# Designing a minibinder for the proteinase inhibitor SMPI

The target is the *Streptomyces* proteinase inhibitor I36 SMPI.

Target sequence: MSRTVRRLLCSAAMAGALGLAVPGGSAVADEPLDCPRIAGICVWSEPEGEGELRLVFRGERVELLDPPGLSVQNQTEIPWCLHEAAEFGDGPRRTLAAGETVRELEIKVQSLYEGSCYGPTDQGAAG

Starting binder sequence: NLSGLSNEEKIQALFNELLSEVYEYIGYIKRRIRRKKLSKEERKREWERYANSFLRQIRPPALRMMREAGVENPEEVAEEFMDYFEEYLEESQ

In silico complex, binder last:
């Protein structure tokens, strides 16, 4: 721990309050888009939250997005599985973490459901 | 969970909840349209596009909420809600 950090901590202790917020978990993620709070997941047909908006609700299984999604925001506390193929078919998939925003998807998403793509309960494998 | 409420009380509670969501979405539409440099006629068309898309998307979950709550004639009630929300969205333009 550097000499400068030690001095800052001592200063905060003398003031009777923690003076600095510790930077934690500051992994760079895409910034949130403008997703209406009614949705659990927002899916847009173009990157950067542009184009048509599809509101996806908790518990919903979306068998077909038309048009396909190219940006997405998960504002639920659980992961979701995004499929390029319709009806949860084989092909590229992406687990969208809780709270994750992706401003430009590498796949054109046509179907999605709650849960990790390869987790204990992969409901997409039902097809 | 609206168990224990009368049919009318269930309808009123669901209406209030869904209306608050419509109000929030009006804000969303305004923010999206404000970002675009549109003529008056283009703004009207965009507003109607967003409003119609929202109503189409919210009807199924609204109907599900009514059925789960035990609302009588839930399809008719959902249609009455959608008609009211359509007018509300139009007037908020």
């Amino acid at each position: 721990m550097s000499r400068t950090v030690r001095r800052l901590l001592c200063s905060a202790a003398m003031a009777g309050a923690l003076g600095l917020a510790v930077p934690g978990g500051s992994a760079v993620a895409d910034e949130p888009l403008d997703c209406p709070r009614i949705a659990g997941i927002c899916v847009w047909s173009e990157p950067e939250g542009e184009g048509e908006l599809r509101l996806v609700f908790r518990g919903e299984r979306v068998e077909l997005l038309d048009p396909p999604g190219l940006s997405v925001q998960n504002q639920t506390e659980i992961p979701w599985c995004l499929h390029e193929a319709a009806e949860f078919g084989d092909g590229p998939r992406r687990t969208l973490a809780a709270g994750e925003t992706v401003r430009e998807l590498e796949i054109k998403v046509q179907s999605l459901y709650e849960g990790s793509c390869y987790g204990p309960t992969d409901q997409g494998a039902a097809g | 969970n609206l168990s224990g409420l009368s049919n009318e009380e269930k309808i009123q509670a669901l209406f209030n909840e869904l209306l608050s969501e419509v109000y929030e979405y009006i804000g969303y539409i305004k923010r999206r349209i404000r970002r675009k440099k549109l003529s008056k006629e283009e703004r009207k068309r965009e507003w109607e596009r967003y409003a119609n898309s929202f109503l189409r998307q919210i009807r199924p979950p609204a109907l599900r909420m009514m059925r789960e709550a035990g609302v009588e004639n839930p399809e008719e009630v959902a249609e009455e809600f959608m008609d009211y929300f359509e007018e509300y969205l139009e007037e908020s333009q």

All structures and binding outcomes here come from computation, not measurement.

## Step 1: R35H and S53F

What would you expect R35H and S53F to do to binding, if anything?

Probably weaken it greatly, so the starting design remains the template, the best design so far. Binder Arg35 in helix 1 forms a salt bridge with target Glu50, while Ser53 in helix 2 grazes target Leu53. The variant has no reliable pose. Lost charge or added bulk could be responsible.

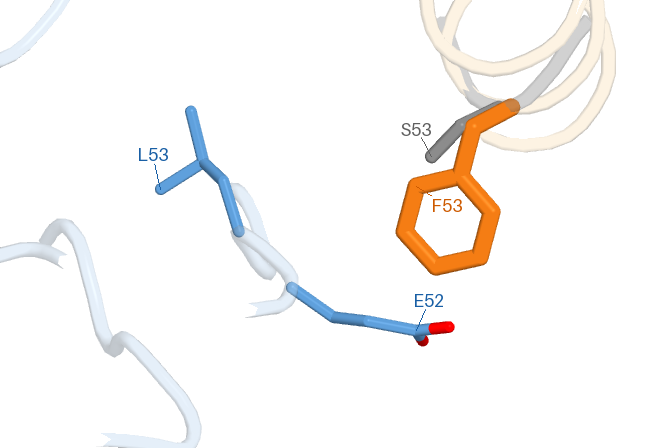
S53F overlaid on the earlier pose near Glu52 and Leu53, with the old side chain gray, the new one orange and target residues blue. In every panel, a dashed line is a polar contact in that particular model; only those that persist from model to model count as bonds in the text.

## Step 2: E24D and R49K

Is the binder improved by E24D and R49K?

It appears so, by a wide margin, and both substitutions enter the template. In helix 1, Asp24 packs against target Arg37 and hydrogen-bonds to its backbone, just as glutamate does. In helix 2, Lys49 gives up arginine's faint contact with target Glu52. These contacts do not explain the gain.

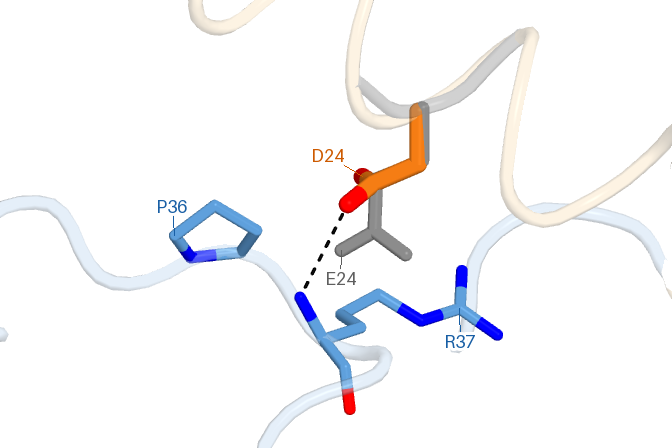
E24D beside target Pro36 and Arg37, with the old binder overlaid on the new pose.

## Step 3: R32F and Y84K

What is the expected outcome of R32F and Y84K?

Binding is likely impaired, and the template stays. Binder Arg32 in helix 1 pairs with target Glu50 and hydrogen-bonds to the Gly49 backbone; phenylalanine can do neither. Position 84 in helix 3 makes no lasting contact either way. The pose shifts and binder Lys36 reaches Glu50, apparently without making up the loss.

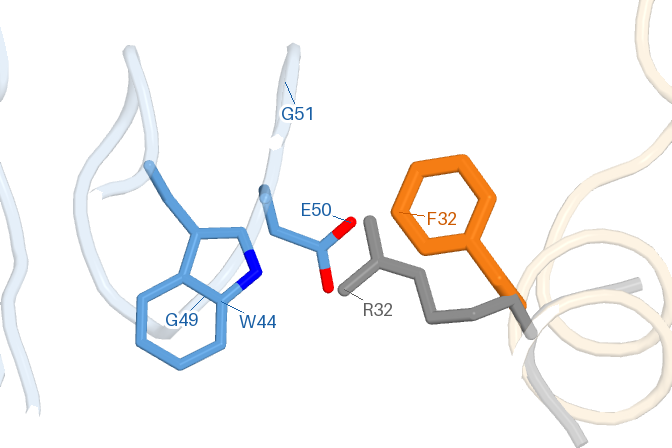
R32F near target Trp44, Gly49, Glu50 and Gly51.

## Step 4: Q12R and F54Y

How does the variant with Q12R and F54Y bind compared with the template?

It is predicted to bind far more weakly and is dropped. In helix 1, Arg12 loses glutamine's hydrogen bond to the target Leu8 backbone. In helix 2, Tyr54 keeps phenylalanine's contact with target Leu55 but loses Ile38. A hydroxyl may suit this nonpolar patch poorly, though neither substitution is tested alone.

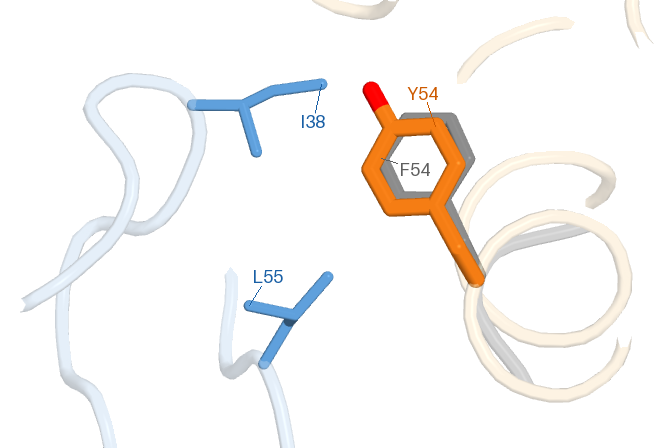
F54Y beside target Ile38 and Leu55.

## Step 5: F81L

Does the F81L variant gain or lose affinity?

Neither; predicted affinity is about the same, and the template stays. Binder Phe81 in helix 3 rests against target Leu9. The smaller leucine loses that contact and the pose shifts, suggesting that this packing is dispensable.

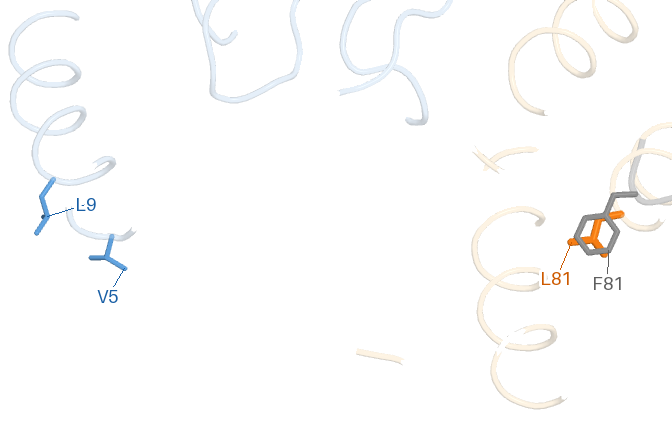
F81L near target Val5 and Leu9.

## Step 6: F15L and R31V

What would you expect F15L and R31V, both in helix 1, to do to binding?

Probably weaken it sharply, so neither is kept. Binder Phe15 covers target Leu9 and Ala12, whereas leucine reaches only Leu9. Valine cannot replace the salt bridge from binder Arg31 to target Asp34, and binder Asp24 also lets go of target Arg37. Both nonpolar and charged contacts may contribute to the decline.

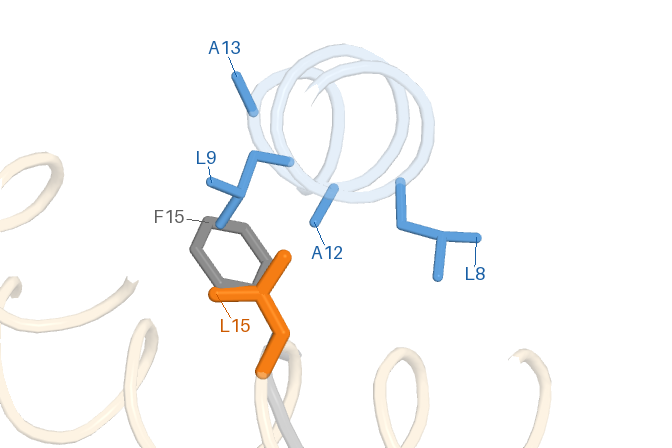
F15L near target Leu8, Leu9, Ala12 and Ala13.

## Step 7: I11N and F54M

Is the binder improved by I11N and F54M?

It appears not; predicted binding hardly changes, and the template stands. Met54 only brushes target Ile38 and Leu55, where phenylalanine packs. In helix 1, Asn11 gains a contact with target Leu8, and neighboring binder residues engage target Val5, Arg7 and Ser11. These gains may offset the looser packing.

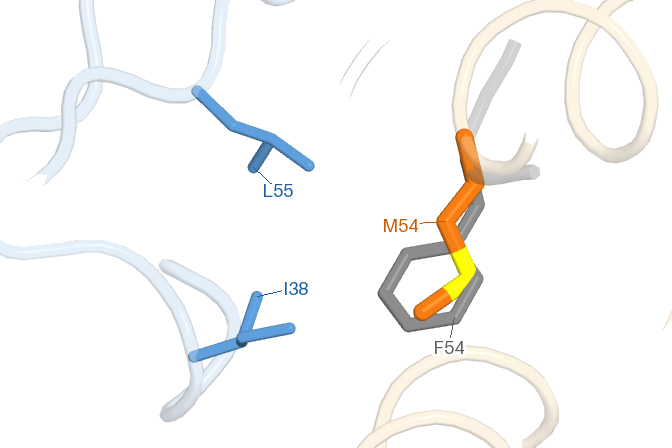
F54M beside target Ile38 and Leu55.

## Step 8: E21I

What is the expected outcome of E21I?

Binding is likely improved, and this variant becomes the template. Binder Glu21 in helix 1 packs against target Ile38 and hydrogen-bonds to its backbone. Isoleucine gives up the bond but touches both Ile38 and Phe57, so a hydrophobic side chain seems to suit this patch better. Elsewhere, helix 2 gains contacts with target Gly59 and Glu60, while some packing on Pro36 and Leu55 is lost.

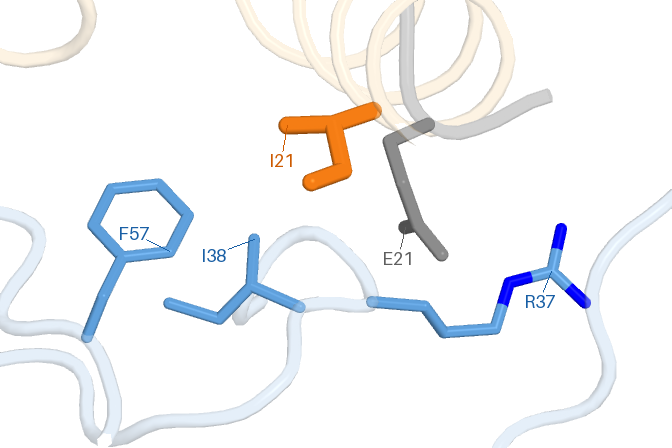
E21I near target Arg37, Ile38 and Phe57.

## Step 9: D83E

How does the D83E variant bind compared with the template?

It is predicted to bind about equally well and is not adopted. The substitution lengthens a helix 3 side chain while preserving its charge, and neither version has a steady contact with the target.

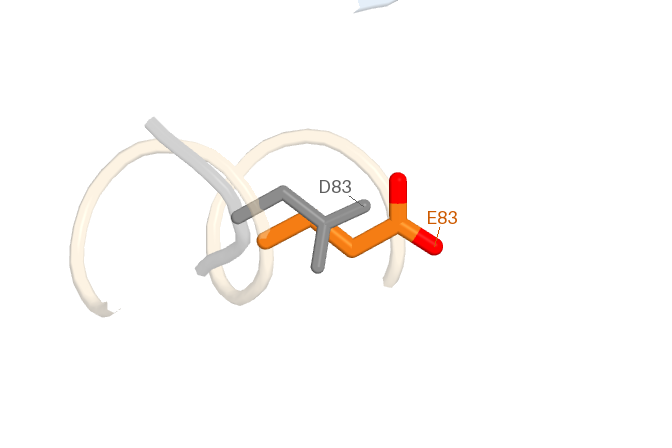
D83E, with no target residue close enough to draw.

## Step 10: Q12E and S20A

Does the variant with Q12E and S20A gain or lose affinity?

Neither, by prediction, so the template stays. In helix 1, Glu12 loses glutamine's packing on target Leu8, and Ala20 loses serine's glancing contact with target Ala17. Both contacts seem to matter little here.

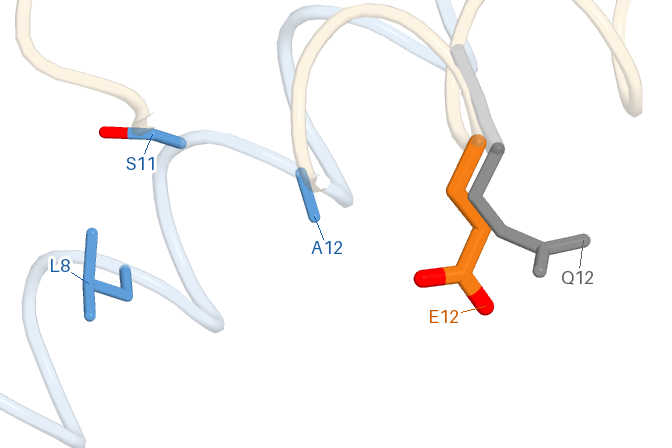
Q12E near target Leu8, Ser11 and Ala12.

## Step 11: F15P

What would you expect F15P to do to binding?

Probably weaken it greatly, and it is discarded. Proline loses the packing of binder Phe15 on target Leu9 and Ala12, and, lacking a backbone NH, may distort helix 1. The pose shifts, and contacts with target Leu8, Asp34 and Glu60 disappear. Together with step 6, this suggests a preference for a large aromatic side chain here.

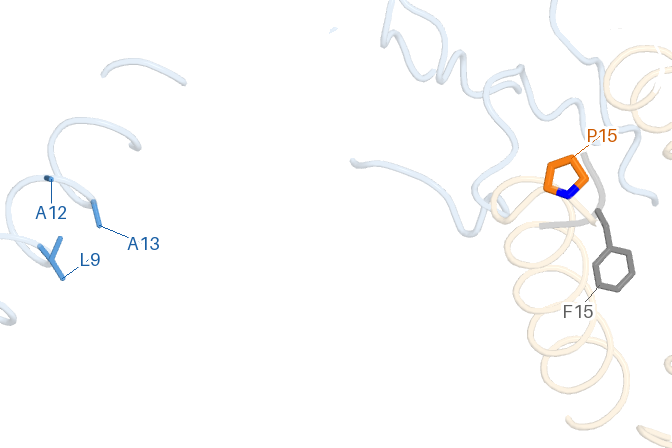
F15P near target Leu9, Ala12 and Ala13.

## Step 12: D24Y and Q57I

Is the binder improved by D24Y and Q57I?

It appears not; predicted binding is much worse, and the template stays. Binder Asp24 now forms a salt bridge with target Arg37, while Gln57 in helix 2 hydrogen-bonds to the backbone of target Leu53 and Leu55. Tyrosine lacks the charge and isoleucine the amide. Either loss could matter, but the variant has no dependable pose to inspect.

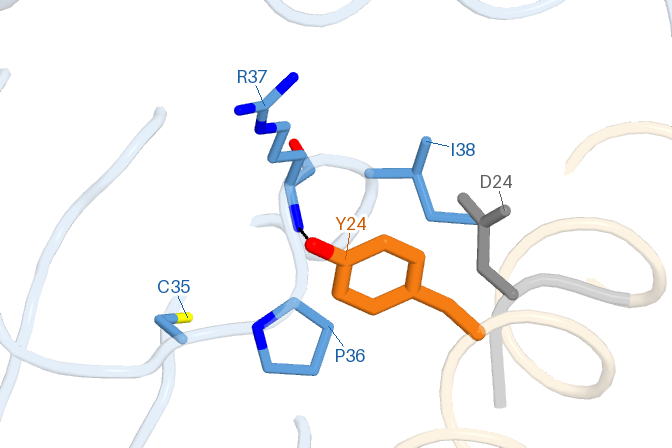
D24Y near target Cys35, Pro36, Arg37 and Ile38.

## Step 13: E17G

What is the expected outcome of E17G?

Binding is likely comparable, and the template is retained. Neither glutamate nor glycine at this helix 1 position holds a contact with the target. Glycine can destabilize helices, but no cost is evident here.

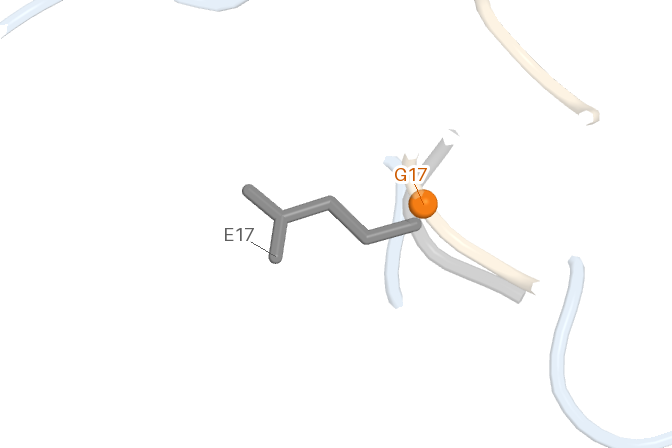
E17G, with no target residue near enough to show.

## Step 14: R35E and P61L

How does the variant with R35E and P61L bind compared with the template?

It is predicted to bind more weakly and is set aside. Binder Glu35 puts a negative charge beside target Glu50, turning a salt bridge into probable repulsion. In helix 2, Leu61 keeps proline's contact with target Phe57 but loses Glu60. Either change could contribute.

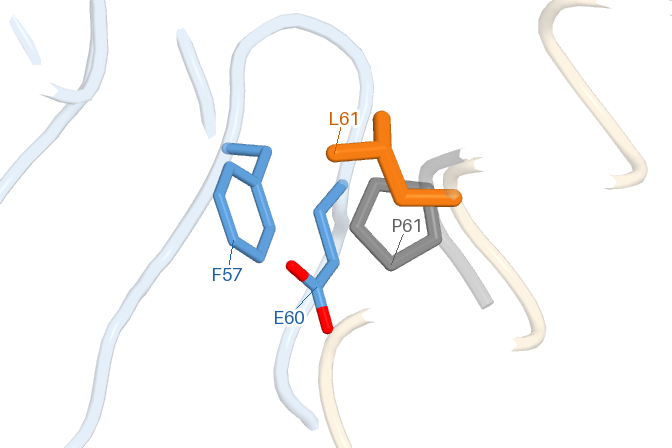
P61L beside target Phe57 and Glu60.

## Step 15: R32K and P61K

Does the variant with R32K and P61K gain or lose affinity?

It gains predicted affinity and becomes the template. Binder Lys32 preserves the bonds to target Gly49 and Glu50, losing the one to Gly51. Lys61 adds to proline's contacts, packing on target Leu55, hydrogen-bonding to its backbone and forming a salt bridge with Glu60. Its long, charge-tipped chain plausibly drives the gain, although the substitutions arrive together. Elsewhere, binder Arg56 pairs with target Glu52, while Asp24 loses its bridge to target Arg37.

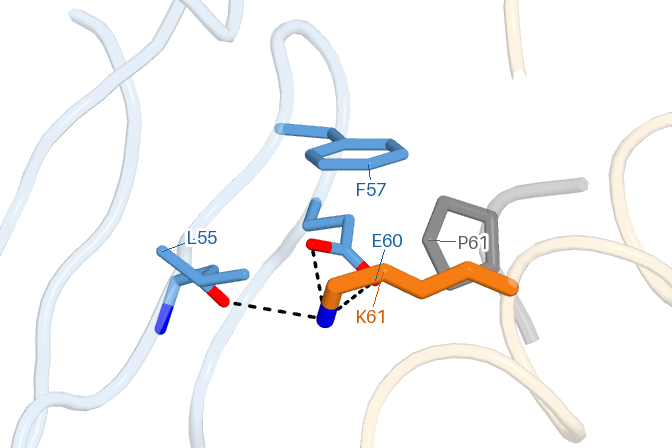
P61K near target Leu55, Phe57 and Glu60.

## Step 16: Y28F and R35L

What would you expect Y28F and R35L to do to binding?

Probably weaken it severely, so the template stays. In helix 1, Phe28 retains tyrosine's packing on target Asp34, Pro36 and Leu53, but has no hydroxyl to bond with Trp44. Leu35 loses the salt bridge to target Glu50, as does binder Lys32 in the shifted pose. Each replacement of Arg35 accompanies a predicted decline, though always alongside another substitution.

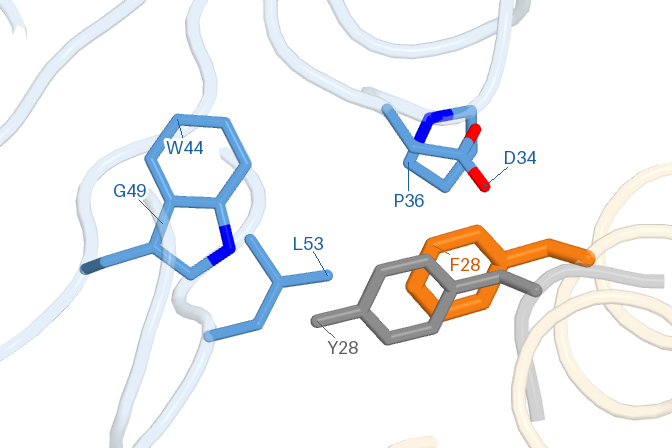
Y28F among target Asp34, Pro36, Trp44, Gly49 and Leu53.

## Step 17: K61L

Is the binder improved by K61L?

It appears not; predicted binding worsens greatly, and Lys61 stays. Leucine still touches target Phe57 but loses every interaction with Leu55 and Glu60, and the bridge from binder Arg56 to target Glu52 also goes. This single substitution shows that lysine matters in the model, probably because hydrophobic packing alone cannot replace its polar bonds.

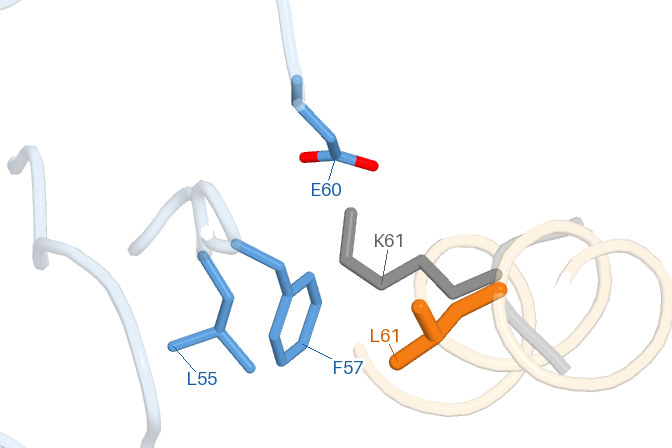
K61L near target Leu55, Phe57 and Glu60.

## Step 18: Y84A and Q93A

What is the expected outcome of Y84A and Q93A?

Binding is likely comparable, and the template is unchanged. Binder Tyr84 now packs on target Met1, Val5 and Leu9, and alanine loses all three. Position 93, at the binder's tail, makes no steady contact either way. The Arg56 bridge to target Glu52 also disappears, so both it and the tyrosine's packing seem expendable.

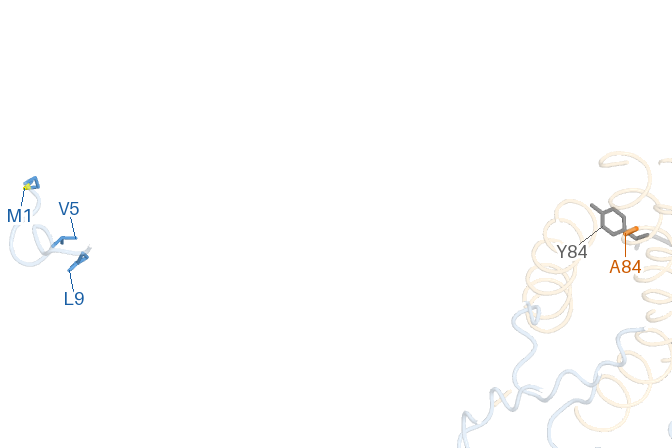
Y84A near target Met1, Val5 and Leu9.

## What the target wants from a binder

The best design carries E21I, E24D, R32K, R49K and P61K. It has a confidently modelled interface and is predicted to bind far better than the start.

Final binder sequence: NLSGLSNEEKIQALFNELLSIVYDYIGYIKRKIRRKKLSKEERKREWEKYANSFLRQIRPKALRMMREAGVENPEEVAEEFMDYFEEYLEESQ

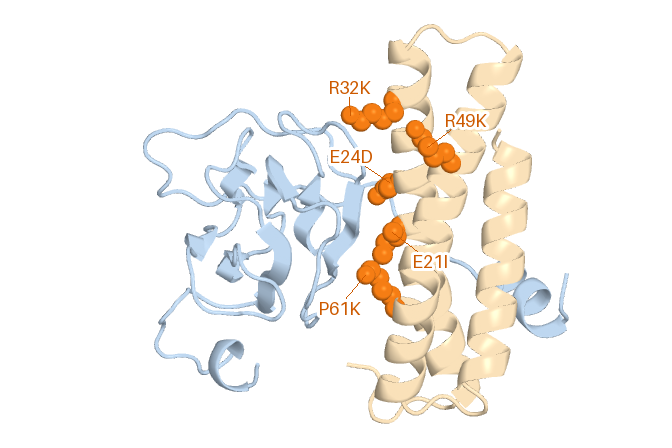
The final complex, with the target pale blue, the binder pale orange and side chains that differ from the start as orange spheres.

The predictions favor hydrophobic packing from binder Ile21 on target Ile38 and Phe57, and from Phe15 on the target's Leu8 and Leu9. They also favor positive charges facing acidic target residues: Lys61 at Glu60, Arg31 at Asp34, and Lys32 and Arg35 at Glu50.

Binder Tyr28 offers a hydroxyl to target Trp44, Gln57 an amide to the backbone of the Leu53 to Leu55 strand, and Phe54 a nonpolar ring to Leu55. These, like Asp24 and the charges at 31, 32 and 35, look worth keeping, though the evidence comes from paired substitutions.

The clearest things to avoid are proline at binder position 15 and leucine at 61; an acid facing target Glu50 also looks unfavorable. The substitutions at positions 17, 81 and 83, and alanine at 84 and 93, make little predicted difference.